Client: The target is a thioesterase from Alphaproteobacteria: MKIIPHKKSNYSCFYNLSTRWKDNDVYGHVNNVVYYEYFDTAVNMWLIENNLLDFKNGEIVGFIVKSGCDFISPISHPSNLCVGISASSIGTSSVTYRAAVFKINDETASAQGFFTHVYVNRVKQKASPIPQKFRDKLQRIHQP

The starting design is a 73-residue minibinder: SEERERRKKEAEERLDKIFLEYLKLYKRYLKKAEEEGISSLDGFEELLNEFALEQMKIFDKHADDIEAFEAFD

Modelled complex:
């Protein structure tokens, strides 16, 4: 099966990151698990910018319940990266973010994947509907 | 139809128990953030990335039950 690399136009917002020496594995390429760290950072930056992440005091907490990544072409440290994200689906209690890593000068993704978050009320210990404020901001970055 | 509603409720109850694992993990990372006195964006990013990778281990362990919930959501 052939994977078609996404372009930057498939994503709604972008964050610049630089690789670290420790991102490379013993084979000289960014370890596959590190790409999930890049995705996580981009989503967290978006949440923080929009005042949607209160790690210490938030009553509603988002948890990662599903993920995946297609590793299209390898990246090695040192590299400057651009990570794009969009909201691909917005459920009652869940959000799926698509994310992709681009080398800073590339038009197509080196890796592309997703996280699905489910929002849980810490007190009730149950899935909780996404607040309307949050839903409104997610709609701004929605791309199916 | 009554069978499907019963199975949906059972899947939700199993997922509620899985959320307790996530909440225990979350409490560990709240304590870690407090003890380490995180004051930089780089330190906070690293903490959140560690937390994310640990969450991935939870859903890998419970993939079947999570997929059952998604089918009803």
């Amino acid at each position: 099966m052939k994977i078609i690399p996404h372009k930057k136009s498939n994503y709604s917002c972008f964050y610049n990151l630089s690789t670290r020496w420790k991102d490379n594995d013993v084979y000289g390429h960014v370890n596959n698990v590190v790409y999930y760290e890049y995705f996580d950072t981009a989503v967290n930056m978006w949440l923080i910018e929009n005042n949607l992440l209160d790690f210490k005091n938030g009553e509603i907490v988002g948890f990662i319940v599903k993920s995946g990544c297609d590793f299209i072409s390898p990246i090695s440290h040192p590299s400057n990266l651009c990570v794009g994200i969009s909201a691909s689906s917005i459920g009652t209690s869940s959000v799926t973010y698509r994310a992709a890593v681009f080398k800073i000068n590339d038009e197509t993704a080196s890796a592309q994947g997703f996280f699905t978050h489910v929002y849980v009320n810490r007190v009730k210990q149950k899935a909780s509907p996404i607040p309307q404020k949050f839903r409104d901001k997610l709609q701004r970055i929605h791309q199916p | 139809s009554e069978e499907r509603e019963r199975r949906k409720k059972e899947a939700e109850e199993r997922l509620d128990k899985i959320f307790l694992e996530y909440l225990k993990l979350y409490k560990r990372y709240l304590k870690k953030a407090e003890e380490e006195g995180i004051s930089s964006l780089d330190g906070f990013e690293e903490l959140l990335n560690e937390f994310a990778l640990e969450q991935m281990k939870i859903f890998d362990k419970h993939a079947d039950d999570i997929e059952a919930f998604e089918a009803f959501d």

Where do they meet?

Consultant: Binder helices 1 and 2 lie across target strands carrying F63 to S67 and V118 to A127, a helical stretch from V33 to I48, and a loop bearing F55. All structures and binding effects here are computed, not measured.

Client: Trial 1 pairs N49M in binder helix 2 with D73N at its tail. What happens?

Consultant: It is predicted to bind far more weakly than the start, our first incumbent. Binder N49 hydrogen-bonds to target D40, T41 and the E37 backbone. Methionine cannot reproduce that network, a plausible cause, but the variant has no reliable placement, and D73N cannot be ruled out.

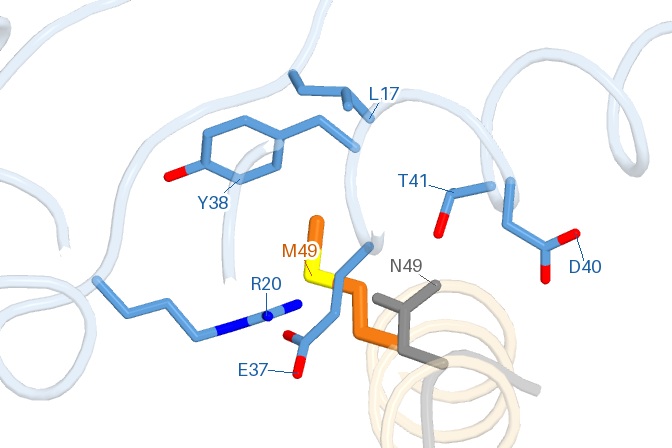
N49M, with the old side chain gray, the new one orange, and target residues including E37, D40 and T41 blue. The close-ups each come from a single predicted structure, whose polar contacts are dashed; some don't hold up in repeat predictions, and the text doesn't count them.

Client: And trial 2, F19E in helix 1?

Consultant: Predicted binding is far weaker. Binder F19 rests against target V118, V120, K126 and A127. The variant's position is uncertain, but a carboxylate probably suits this largely nonpolar patch poorly.

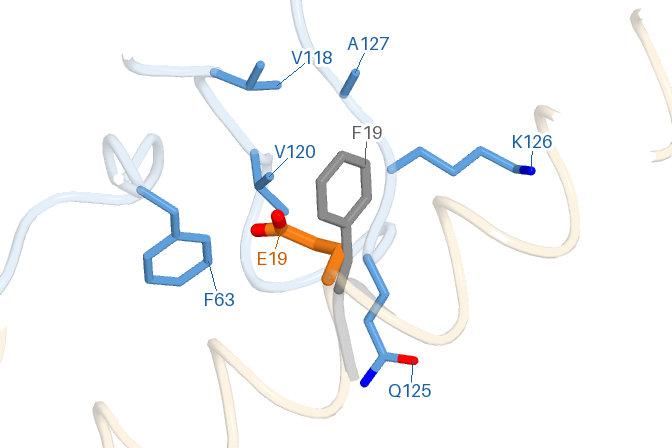
F19E laid onto the earlier pose, near target V118, V120, K126 and A127.

Client: What about trial 3, L48G in helix 2?

Consultant: This too is predicted to bind far more weakly. Binder L48 sits against target N44 and F55, while the variant finds no convincing pose. Glycine removes the side chain and favors helices poorly; either could matter.

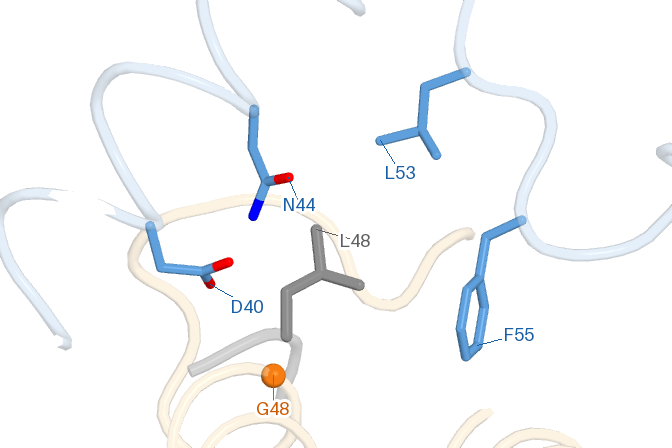
L48G laid onto the earlier pose, beside target N44 and F55.

Client: Trial 4 combines D16L in helix 1 with E46D in helix 2.

Consultant: The pair is predicted to bind far more weakly, with no dependable pose. In the incumbent, binder D16 and E46 form salt bridges with target K126 and K22, respectively. Leucine removes one charge and aspartate shortens the other's reach, but their effects cannot be separated.

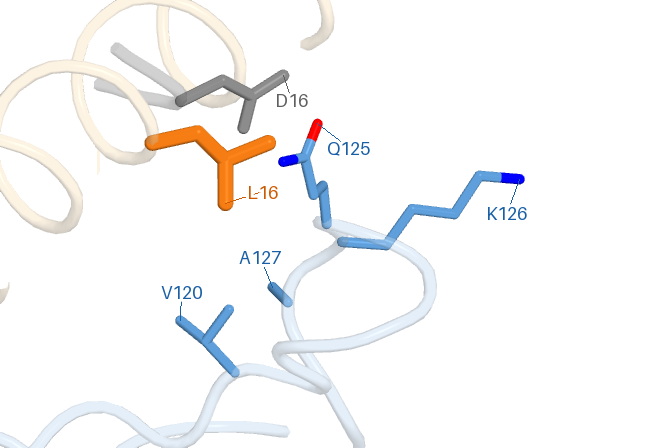
D16L near target Q125 and K126.

Client: How does trial 5, M56N in helix 2, fare?

Consultant: Much weaker binding is predicted. Binder M56 leans on target Y36. A shorter, polar asparagine presumably covers that ring poorly, though the variant cannot be placed reliably.

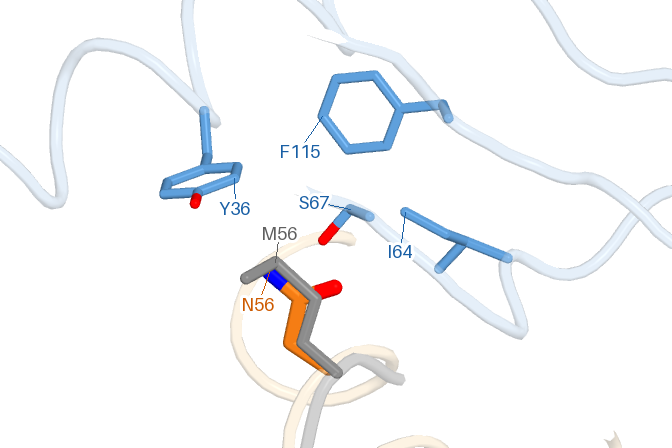
M56N beside target Y36 and I64.

Client: Trial 6 is D16W.

Consultant: It is predicted to bind far more weakly. Tryptophan trades the salt bridge to target K126 for contact with V120, R122 and Q125. The binder shifts, and its F19 leaves target V118 and A127 for F63 and R122. The added bulk apparently cannot repay the lost charge pairing and altered fit.

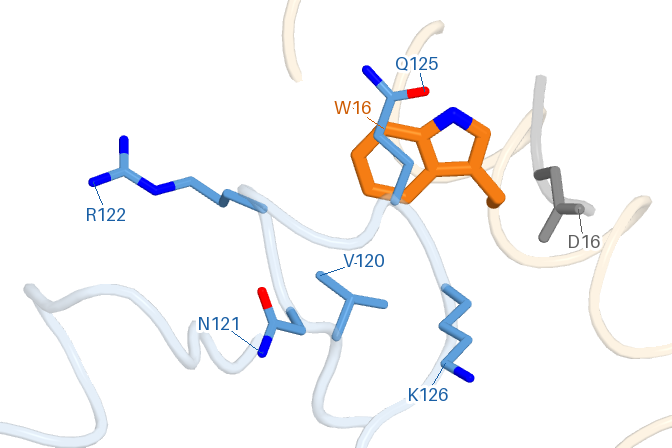
D16W among target V120, R122, Q125 and K126.

Client: And M56W, in trial 7?

Consultant: Again, the design is expected to bind far more weakly. No trustworthy pose shows what replaces methionine's contact with target Y36. Since asparagine also loses, this spot may need a slender, flexible, nonpolar side chain. The start remains the incumbent.

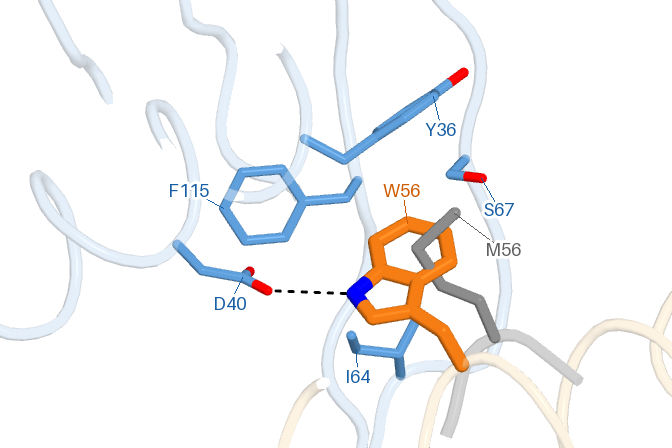
M56W near target Y36, D40 and I64.

Client: Trial 8 makes the swap E45L in helix 2.

Consultant: That is predicted to bind more tightly and becomes the incumbent. Glutamate hydrogen-bonds to target T41; leucine gives up that bond but still touches T41 and reaches M45. Nearby, binder F44 gains target I48 and L53, although binder L47 leaves target F55. A more continuous hydrophobic patch probably explains the gain.

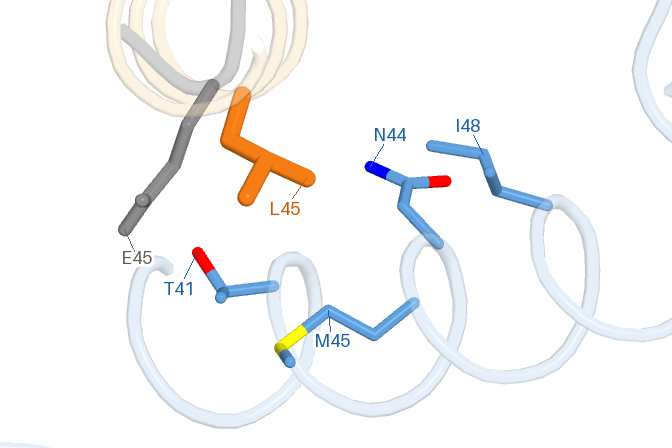
E45L beside target T41, M45 and I48.

Client: What of trial 9, L30V in helix 1 with D73P?

Consultant: Predicted binding is about the same, so neither swap is kept. Valine preserves leucine's contacts with target F55 and K56. In this incumbent, binder D73 hydrogen-bonds to target T92, S93 and S94. Proline loses those bonds, suggesting that they add little or that other changes compensate.

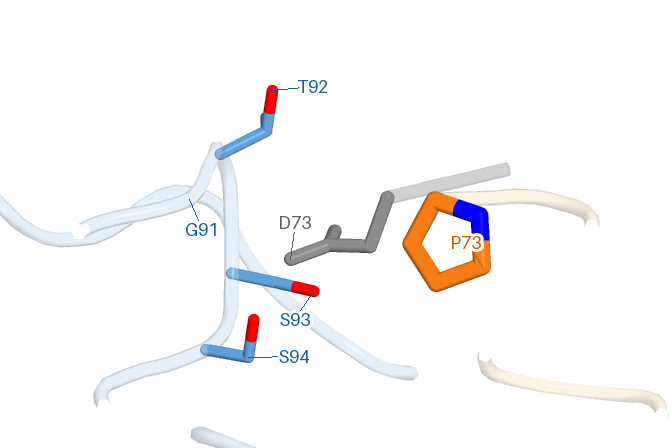
D73P beside target G91 through S94.

Client: Trial 10 is E70L, late in helix 2.

Consultant: The variant is predicted to bind more tightly and takes over as incumbent, carrying E45L along. Position 70 exchanges a salt bridge with target K66 for packing against T116, while binder E67 picks up K66. The likely benefit is a new nonpolar contact with the charge pairing preserved by a neighbor.

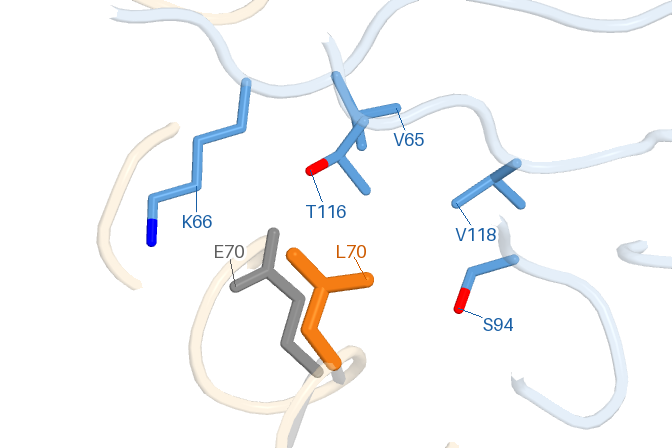
E70L near target V65, K66 and T116.

Client: Trial 11 joins F69W in helix 2 with D73T.

Consultant: No real change in binding is predicted, and the incumbent stays. Tryptophan covers target V118 and A127, as phenylalanine does. Threonine drops the tail's hydrogen bonds and only grazes target S94, and binder L70 loses target T116. The tail's bonds again look dispensable, though opposing effects could cancel.

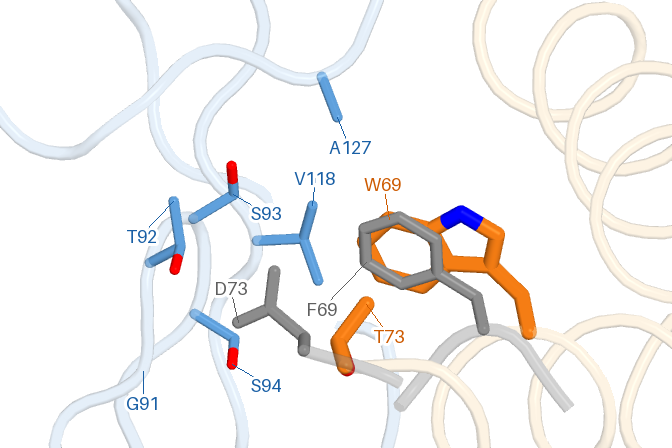
D73T and F69W with target T92, S93, S94, V118 and A127.

Client: What does Y26L in helix 1 do in trial 12?

Consultant: It is predicted to bind about as tightly and is not retained. Leucine loses tyrosine's hydrogen bond to the target F55 backbone but still meets F55, V61, F63 and R122, and binder L47 regains target F55. Packing seems to matter more here than the hydroxyl.

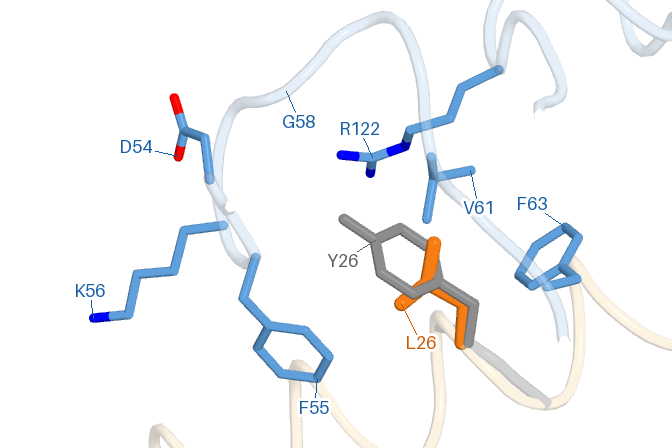
Y26L among target F55, V61, F63 and R122.

Client: And trial 13, L15F in the same helix?

Consultant: Expected binding is essentially unchanged, so leucine stays. Binder L15 has no lasting target contact, whereas phenylalanine reaches target V65 and V118. However, binder F19 moves off target V118, K126 and A127 toward F63 and Q125. The rings may compete for space, merely redistributing contact.

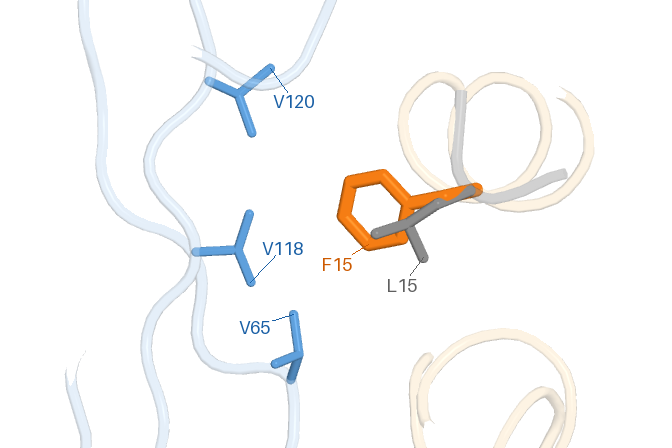
L15F near target V65, V118 and V120.

Client: Trial 14 combines L45E and F51L, both in helix 2.

Consultant: Together they are predicted to bind more weakly, and both are dropped. Glutamate recovers its hydrogen bond to target T41 but loses M45, and binder F44 leaves target I48 and L53. At binder position 51, phenylalanine lies against target F55 and F63, while leucine scarcely reaches F55. Undoing trial 8 probably contributes; the share from F51L is unknown.

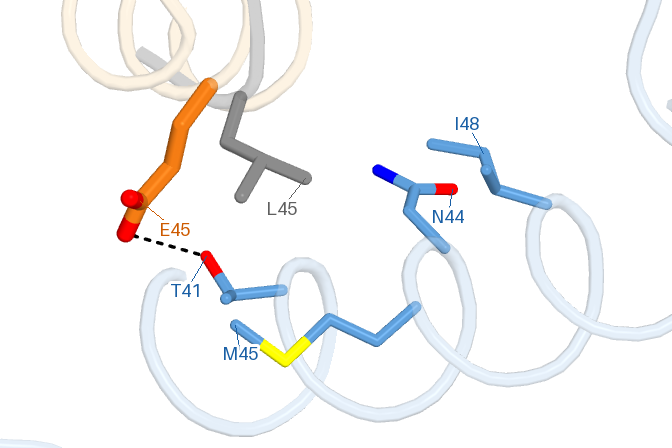
L45E beside target T41, M45 and I48.

Client: Trial 15 has D16Q, plus Q55F in helix 2.

Consultant: This design is predicted to bind far more weakly, leaving the incumbent in place. D16Q removes the salt bridge to target K126. Q55F keeps contact with target F63 but loses a hydrogen bond to the I64 backbone, possibly leaving a polar group covered and unpartnered. Either swap could be responsible.

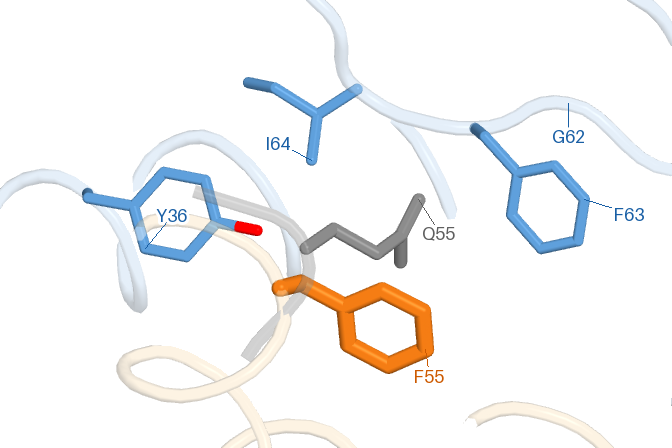
Q55F near target F63 and I64.

Client: How about trial 16, F19I with D73E?

Consultant: The pair is predicted to bind more tightly, and both swaps join the incumbent. Isoleucine keeps target V120, K126 and A127 while exchanging V118 for Q125; unlike glutamate in trial 2, it stays nonpolar. Binder E73 retains the hydrogen bonds to target T92, S93 and S94 and adds packing against S94. Neither swap can take the credit alone.

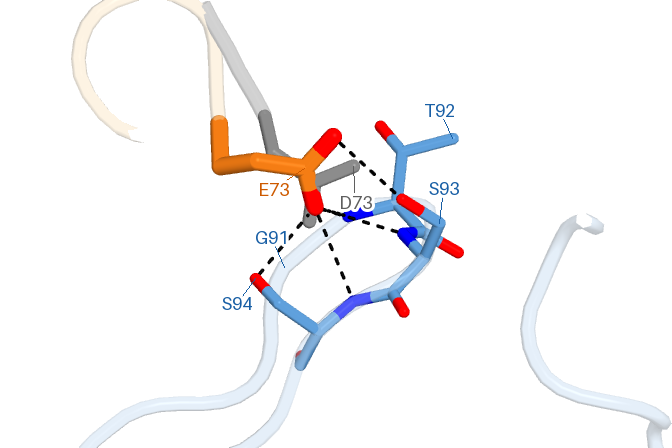
D73E beside target T92, S93 and S94.

Client: Trial 17 is L20M in helix 1.

Consultant: Predicted binding holds about level, so leucine remains. Both side chains rest against target Q125, and methionine's flexibility seems to add nothing.

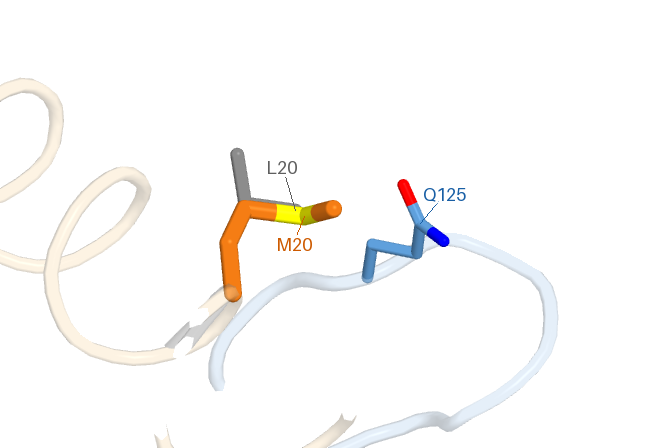
L20M beside target Q125.

Client: Which design is best overall?

Consultant: The incumbent from trial 16, carrying F19I, E45L, E70L and D73E, which is predicted to bind far more tightly than the start: SEERERRKKEAEERLDKIILEYLKLYKRYLKKAEEEGISSLDGFLELLNEFALEQMKIFDKHADDIEAFLAFE

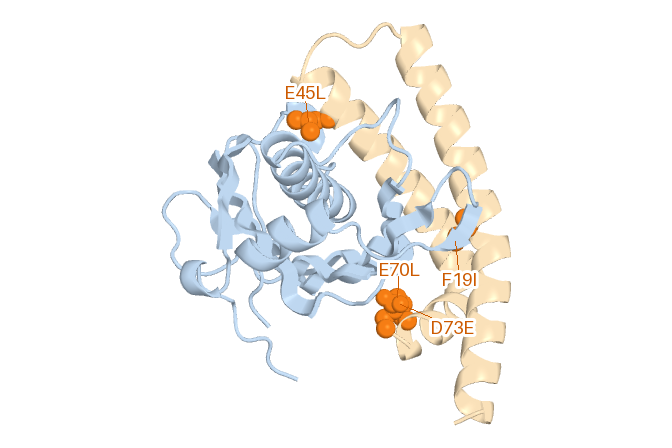
The final complex, with the target pale blue, the binder pale orange, and side chains that differ from the start as orange spheres.

Client: So what does this target want from a binder?

Consultant: The predictions favor well-fitted nonpolar side chains: leucine at binder 45 against target M45, at 48 against F55 and at 70 against T116, methionine at 56 against Y36, and a hydrophobic residue such as isoleucine at 19 against V120.

They also favor keeping an acid at binder 16 for target K126. Binder N49 and Q55, with their hydrogen bonds, and the ring of F51 look worth preserving, though that evidence comes from paired swaps. Binder positions 15, 20, 26, 30, 69 and 73 appear more tolerant.

The predictions argue against glutamate at 19 or 45, glycine at 48, asparagine or tryptophan at 56, and tryptophan at 16. Extra aromatic bulk brings no predicted gain in any trial that includes it.